The starting design is an 81-residue minibinder that lays its four strands across helices of the manganese transport regulator from Eubacteriales. All structures and binding effects here are computed, and only experiments could confirm them.

Target: MLTYAQKKYLFAIYRLGMNGPVISSSDVSRLVGVSKASTVKMTQRLSDEGYILKEPYGKISLTESGIKAASSLFTSSVILCDFLHKQVGIDQQEADQDAVKIVAQVSEKSVEKLVKFALGDAVNA

Starting design: EIKRIRAGNYFAFYYDPDDVDDPDLRQVAIAVMEDGEITRALAVPYSEFKEKVEEAKKEYGIEDEKEAIKEAVKELVKEYQ

Predicted complex (target, then binder):
């Protein structure tokens, strides 16, 4: 069973992969807001459990299981992006970057409450 | 630009297929809210979402695109445990 912390790593890898074909442990560490040492340990564990593939020259990609495990956090980021853009008035690209950072670094409880607030506002919009 | 659709307590958010180079690589964000809590949060490939919309049109005789989407979202949530 994946912890919330593990899901944050999978989400970070998923989103970094959308920006380009190469994902480094340093990029993951920076987005999640943890040490490189913690990132290396976690990505190895996730690889051992079948959620990521480690490829030559440090390239990382998600397996199908990894993508499914990241899906709830992906959904949270999309909902927050929509809220930040349409209701708060933040530019689309910046709203996306901010939503990704919030989901990747902020506590589970705070993300959940933010998403619930955003969904409540979407109803009124 | 993100499109959003609400079907009661079901919410779907997705990018306009005309705005992306490969919409099949994009995912549709789906959330279910019950009693003020998010009980389901999932992402579905756009291709699967589109197939489910077409199935809803045929199976239920739904002509309206938005109504077909609402039914498709409910069916997708059922398939995704």
């Amino acid at each position: 069973m994946l912890t919330y912390a593990q899901k944050k790593y999978l989400f970070a890898i998923y989103r970094l992969g959308m920006n380009g074909p190469v994902i480094s442990s340093s990029d993951v560490s920076r987005l999640v807001g943890v040490s490189k040492a913690s990132t290396v340990k976690m990505t190895q564990r996730l690889s051992d459990e079948g959620y990521i593939l480690k490829e030559p020259y440090g390239k990382i990609s998600l397996t199908e299981s990894g993508i499914k495990a990241a899906s709830s956090l992906f959904t949270s980021s999309v909902i927050l992006c929509d809220f930040l853009h349409k209701q708060v008035g933040i530019d689309q690209q910046e709203a996306d970057q901010d939503a990704v950072k919030i989901v990747a670094q902020v506590s589970e409880k705070s993300v959940e409450k933010l998403v619930k607030f955003a969904l409540g506002d979407a109803v009124n919009a | 630009e993100i499109k959003r659709i609400r079907a009661g307590n079901y919410f779907a958010f997705y990018y306009d297929p005309d705005d992306v180079d490969d919409p099949d690589l994009r995912q549709v964000a789906i959330a279910v809210m019950e009693d003020g809590e998010i009980t389901r949060a999932l992402a579905v490939p756009y291709s699967e979402f589109k197939e489910k919309v077409e199935e809803a049109k045929k199976e239920y005789g739904i002509e309206d695109e938005k109504e077909a989407i609402k039914e498709a979202v409910k069916e997708l949530v059922k398939e995704y445990q």

The binder's Phe11, Phe13, Met33 and Ile38 gather around target Leu119, while its Ala29, Ala41 and Ala43 lie along the helix bearing target Phe74 and Thr75. Binder Arg4 and Glu37 form salt bridges with target Asp82 and Lys116, respectively. Each variant carries one binder mutation and is compared with the reference, the best design so far.

## Variant 1: p.Arg4Glu

The p.Arg4Glu variant is predicted to leave the binder less able to bind the target. Arg4, on the first strand, pairs with target Asp82, although it also lies near target Lys86. Glutamate yields no reliable pose, plausibly because it turns attraction to Asp82 into repulsion.

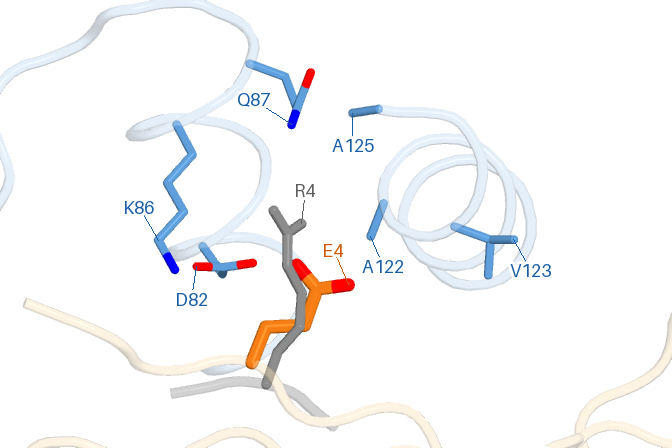
p.Arg4Glu, with the old side chain gray, the new one orange, and target residues including Asp82, Lys86 and Ala122 blue. Dashes in these pictures mark polar contacts in a single prediction; the text follows the consensus of the predictions, so the two can differ.

## Variant 2: p.Ile30Ser

Introduced into this binder, p.Ile30Ser is a large predicted setback. Ile30, on the third strand, only grazes target Thr75, so its contacts explain little. The serine variant cannot be placed with confidence; a small polar residue may support the fold poorly.

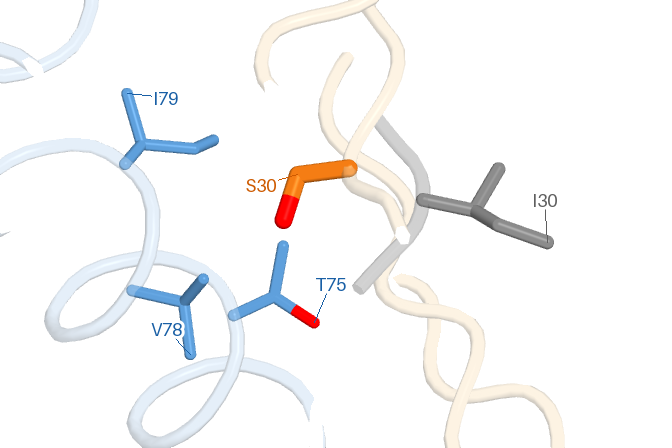
p.Ile30Ser laid onto the earlier pose, with target Thr75, Val78 and Ile79.

## Variant 3: p.Ala29Ile

For p.Ala29Ile, the computed call is far worse. Ala29, also on the third strand, rests against target Thr75 and Val78. Isoleucine leaves the pose uncertain, suggesting that a branched side chain overfills a space suited to a methyl group.

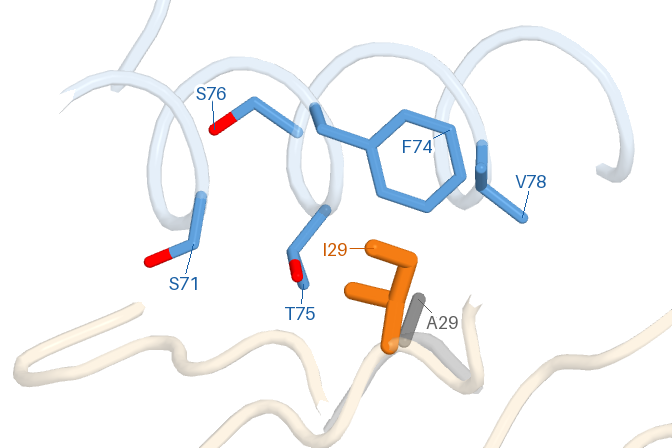
p.Ala29Ile laid onto the earlier pose, with target Phe74, Thr75 and Val78.

## Variant 4: p.Gln27Asn

With p.Gln27Asn, the binder is expected to bind about as before. Loop residue Gln27 leans on target Phe74. The shorter amide keeps that contact, meets target Met18 and hydrogen-bonds to target Tyr14, yet these additions bring no clear benefit.

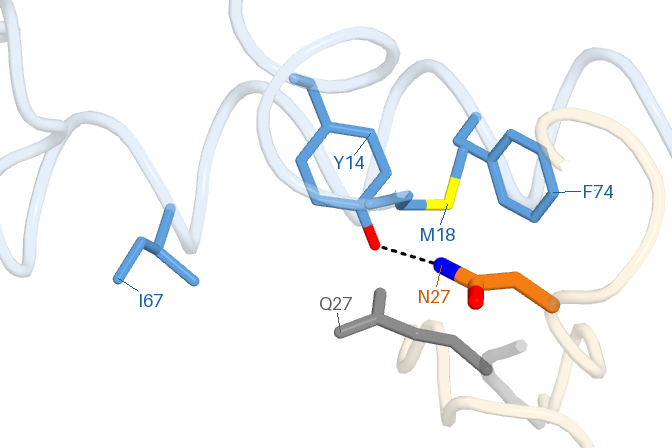
p.Gln27Asn beside target Tyr14, Met18 and Phe74.

## Variant 5: p.Gly36Glu

The p.Gly36Glu variant is predicted to bind about as well as the reference. This loop position hydrogen-bonds to target Lys116 through its backbone, which glutamate can do too. Elsewhere, binder Gln27 picks up contact with target Met18.

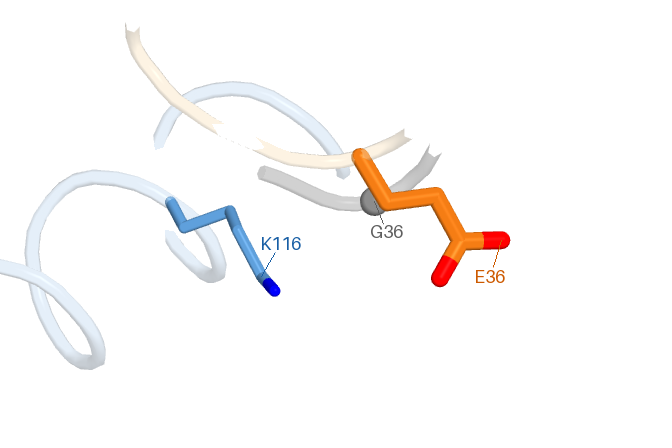
p.Gly36Glu with target Lys116.

## Variant 6: p.Glu1Lys

At the binder's amino terminus, p.Glu1Lys is a neutral change for predicted binding. A hydrogen bond to target His85 gives way to a glancing contact with target Gln92. Chain ends are often mobile, which may explain the tolerance for charge reversal.

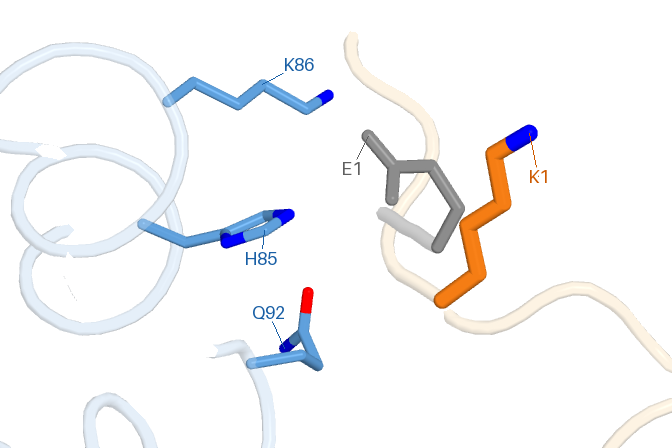
p.Glu1Lys near target His85, Lys86 and Gln92.

## Variant 7: p.Leu42Phe

For p.Leu42Phe, the computed call is better. Both residues hydrogen-bond to target Thr75 through the fourth strand's backbone, and neighboring binder Ala43 loses contact with target Ser71. The contacts do not explain the gain, though the ring may steady the strand. This variant becomes the reference.

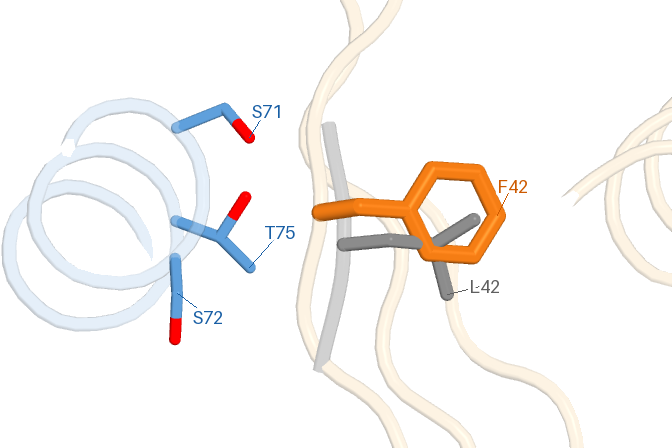
p.Leu42Phe beside target Ser71, Ser72 and Thr75.

## Variant 8: p.Ala31Tyr

With p.Ala31Tyr, the binder is expected to bind far more loosely. Ala31, on the third strand, just reaches target Ile79 and Leu119. Tyrosine gives no dependable pose, probably because its ring cannot fit between the binder and these residues.

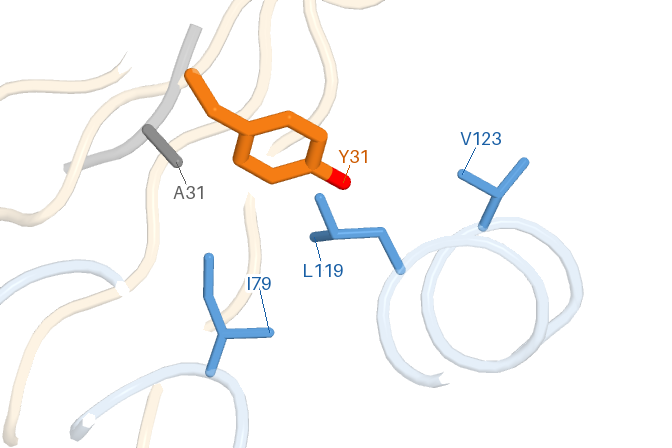
p.Ala31Tyr with target Ile79, Leu119 and Val123.

## Variant 9: p.Gln27Phe

The p.Gln27Phe variant is predicted to leave the binder less able to bind. In the current reference, Gln27 touches target Phe74 and hydrogen-bonds to target Tyr14. Phenylalanine contacts both, plus target Met18, but cannot form that bond. Since asparagine is tolerated, an amide seems to suit this position.

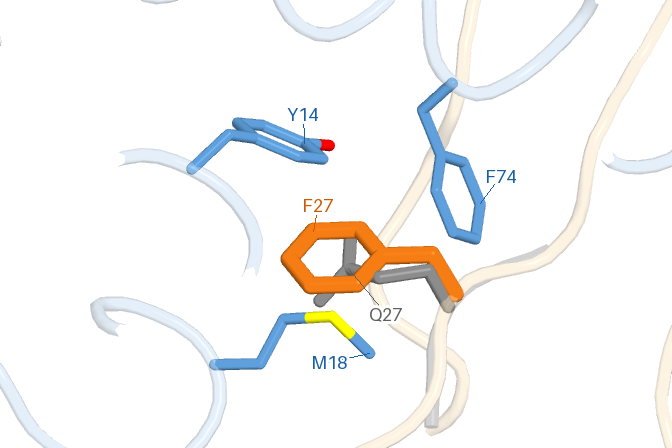
p.Gln27Phe beside target Tyr14, Met18 and Phe74.

## Variant 10: p.Asp22Gln

Introduced into this binder, p.Asp22Gln is predicted to be neutral. Neither residue makes lasting contact with the target from this loop position, which fits the result. Binder Gln27 gains packing against target Tyr14 without evident effect.

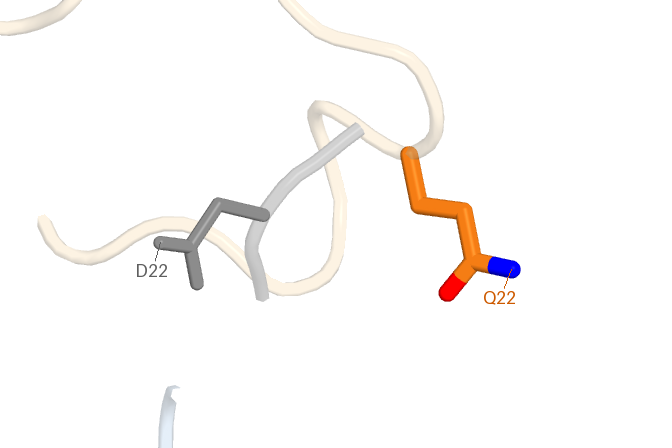
p.Asp22Gln, with the old binder laid onto the new pose and no target residue close enough to draw.

## Variant 11: p.Phe42Gln

For p.Phe42Gln, the computed call is worse. The backbone bond to target Thr75 survives, while binder Ala41 loses target Ser72 and binder Phe11 gains target Ala122. Leucine, phenylalanine and glutamine all make the same bond, so phenylalanine's advantage may lie within the binder.

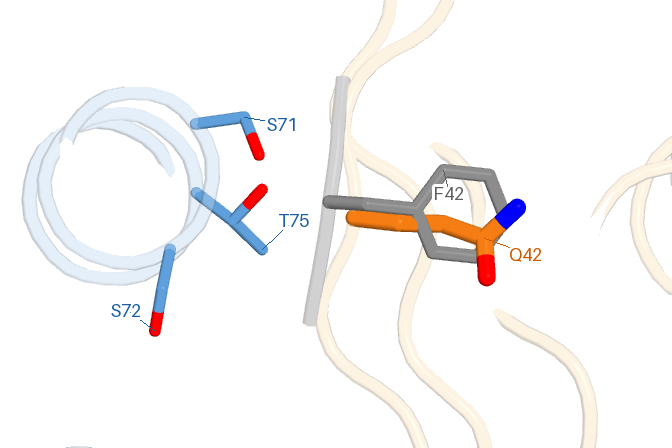
p.Phe42Gln beside target Ser71, Ser72 and Thr75.

## Variant 12: p.Asp24Phe

With p.Asp24Phe, the binder is expected to bind far more tightly. Loop residue Asp24 has no stable partner on the target, whereas phenylalanine nestles among target Phe11, Tyr14, Arg15, Met18 and Phe74. Binder Gln27 also packs against Tyr14. Burying this largely hydrophobic patch probably drives the gain, and Phe24 joins Phe42 in the reference.

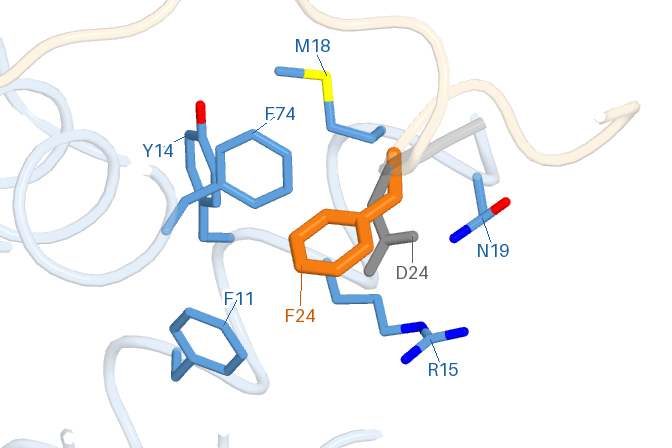
p.Asp24Phe with target Phe11, Tyr14, Arg15, Met18 and Phe74.

## Variant 13: p.Ala31Gly

The p.Ala31Gly variant is predicted to leave the binder much less able to bind. Alanine's light contacts with target Ile79 and Leu119 vanish, although binder Phe11 now reaches Ile79 and binder Arg4 bonds to the backbone of target Ala122. Glycine may leave a cavity and loosen the strand. With tyrosine also disfavored, the acceptable size range looks narrow.

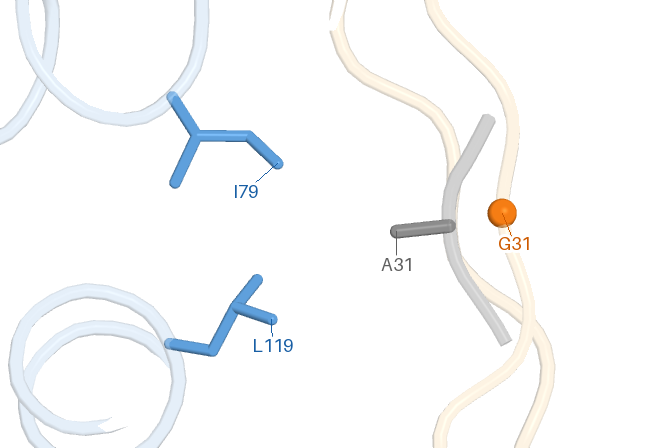
p.Ala31Gly with target Ile79 and Leu119.

## Variant 14: p.Tyr15Arg

Introduced into this binder, p.Tyr15Arg is a predicted improvement. The loop tyrosine hydrogen-bonds to target Gln92, whereas arginine only brushes target Gln92 and Asp96. Attraction to the aspartate may help, but no salt bridge appears, so the cause is uncertain. The reference now also carries Arg15.

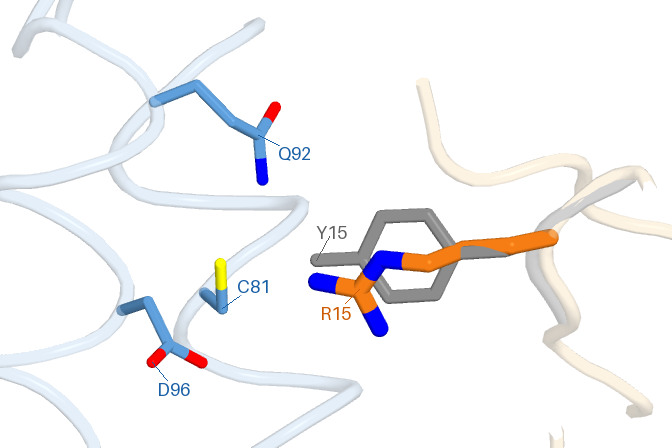
p.Tyr15Arg near target Cys81, Gln92 and Asp96.

## Variant 15: p.Ala29His

For p.Ala29His, the computed call is far worse. Histidine keeps alanine's contacts with target Thr75 and Val78, adds a hydrogen bond to Thr75 and reaches target Phe74, but binder Ala43 loses its contact with Phe74. As with isoleucine, extra bulk probably stops the strands from seating closely.

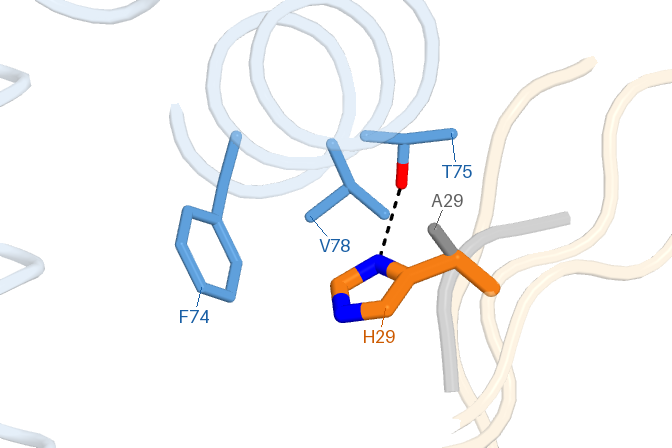
p.Ala29His beside target Phe74, Thr75 and Val78.

## Variant 16: p.Ala41Lys

With p.Ala41Lys, the binder is expected to bind much as before. Lysine retains this fourth-strand position's contacts with target Ser72 and Thr75, adding a hydrogen bond to target Ser76 and a salt bridge with target Glu112. The cost of desolvating and immobilizing a long charged side chain may cancel these gains.

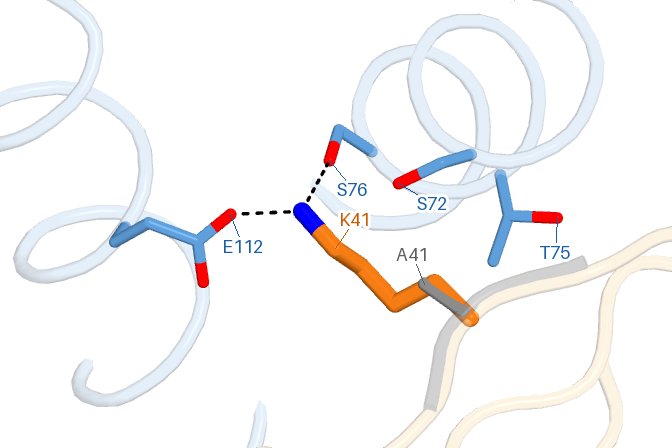
p.Ala41Lys with target Ser72, Thr75, Ser76 and Glu112.

## Variant 17: p.Pro23Trp

The p.Pro23Trp variant is predicted to bind far less well. Pro23 skims target Met18 and Asn19, while tryptophan makes a backbone hydrogen bond to Asn19. That exchange hardly explains the loss; proline's rigidity may help position neighboring binder Phe24.

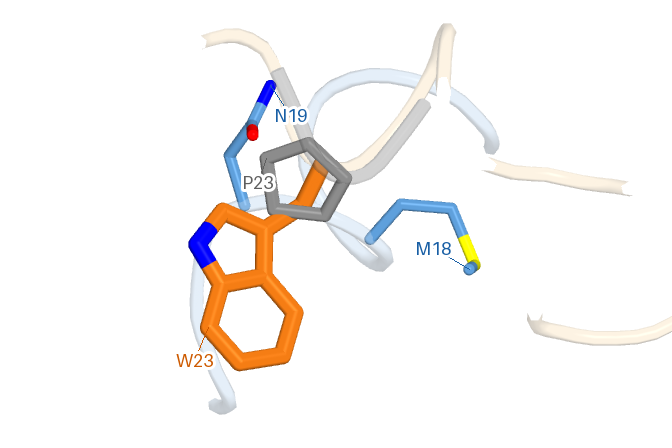
p.Pro23Trp near target Met18 and Asn19.

## Variant 18: p.Asp22Ala

Introduced into this binder, p.Asp22Ala is a predicted setback. In the current reference, Asp22 forms a salt bridge with target Arg15, and alanine keeps no lasting contact. The earlier reference lacks this bridge, which may be why glutamine is tolerated there. A residue's value can depend on its background.

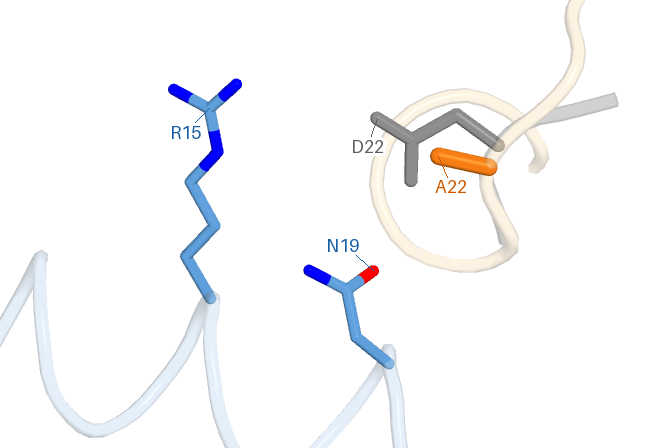
p.Asp22Ala near target Arg15 and Asn19.

## Variant 19: p.Ala41Thr

For p.Ala41Thr, the computed call is no clear difference. Threonine sits against target Ser72 and Thr75 as alanine does, and adds a hydrogen bond to Ser72 that may merely replace one to water. Alanine stays.

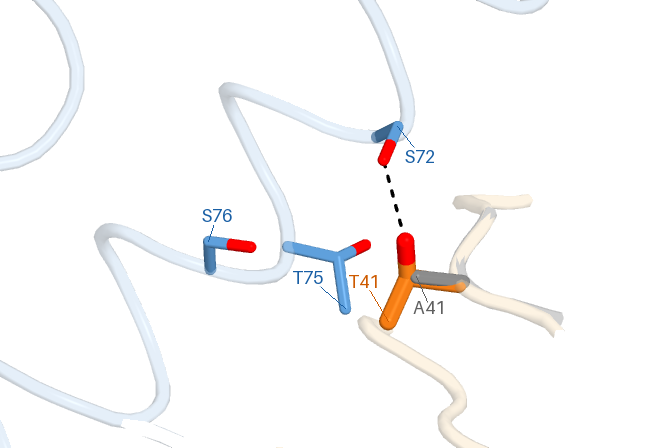
p.Ala41Thr beside target Ser72, Thr75 and Ser76.

## What the target wants

The best design is variant 14, which combines p.Leu42Phe, p.Asp24Phe and p.Tyr15Arg. Its interface is confidently modelled, and its predicted binding is far better than that of the start.

Final design: EIKRIRAGNYFAFYRDPDDVDDPFLRQVAIAVMEDGEITRAFAVPYSEFKEKVEEAKKEYGIEDEKEAIKEAVKELVKEYQ

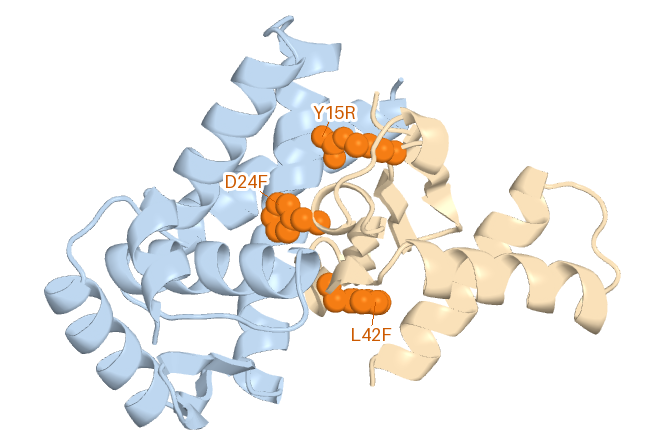
The final complex, with the target pale blue, the binder pale orange and side chains that differ from the start as orange spheres.

The predictions favor a binder that covers two hydrophobic areas. Binder Phe11, Phe13, Met33 and Ile38, none of them varied here, surround target Leu119, while an aromatic ring at binder position 24 occupies the patch around target Tyr14, Met18 and Phe74. Where the strands lie against the helices, alanine is preferred at binder positions 29 and 31.

In supporting roles on the binder, the predictions favor hydrophobic Ile30 and Phe42, rigid Pro23, an amide at position 27 and arginine at position 15. They also favor complementary charges, with Arg4 facing the region of target Asp82 and Asp22 pairing with target Arg15, although the Arg4 salt bridge is absent from the final model. Binder positions 1, 36 and 41 tolerate the mutations tried.

The changes to avoid, by these predictions, are bulk at 29 or 31, glycine at 31, serine at 30, tryptophan at 23 and an acid at 4. Extra contacts alone are a poor guide, since several variants add them without any predicted gain.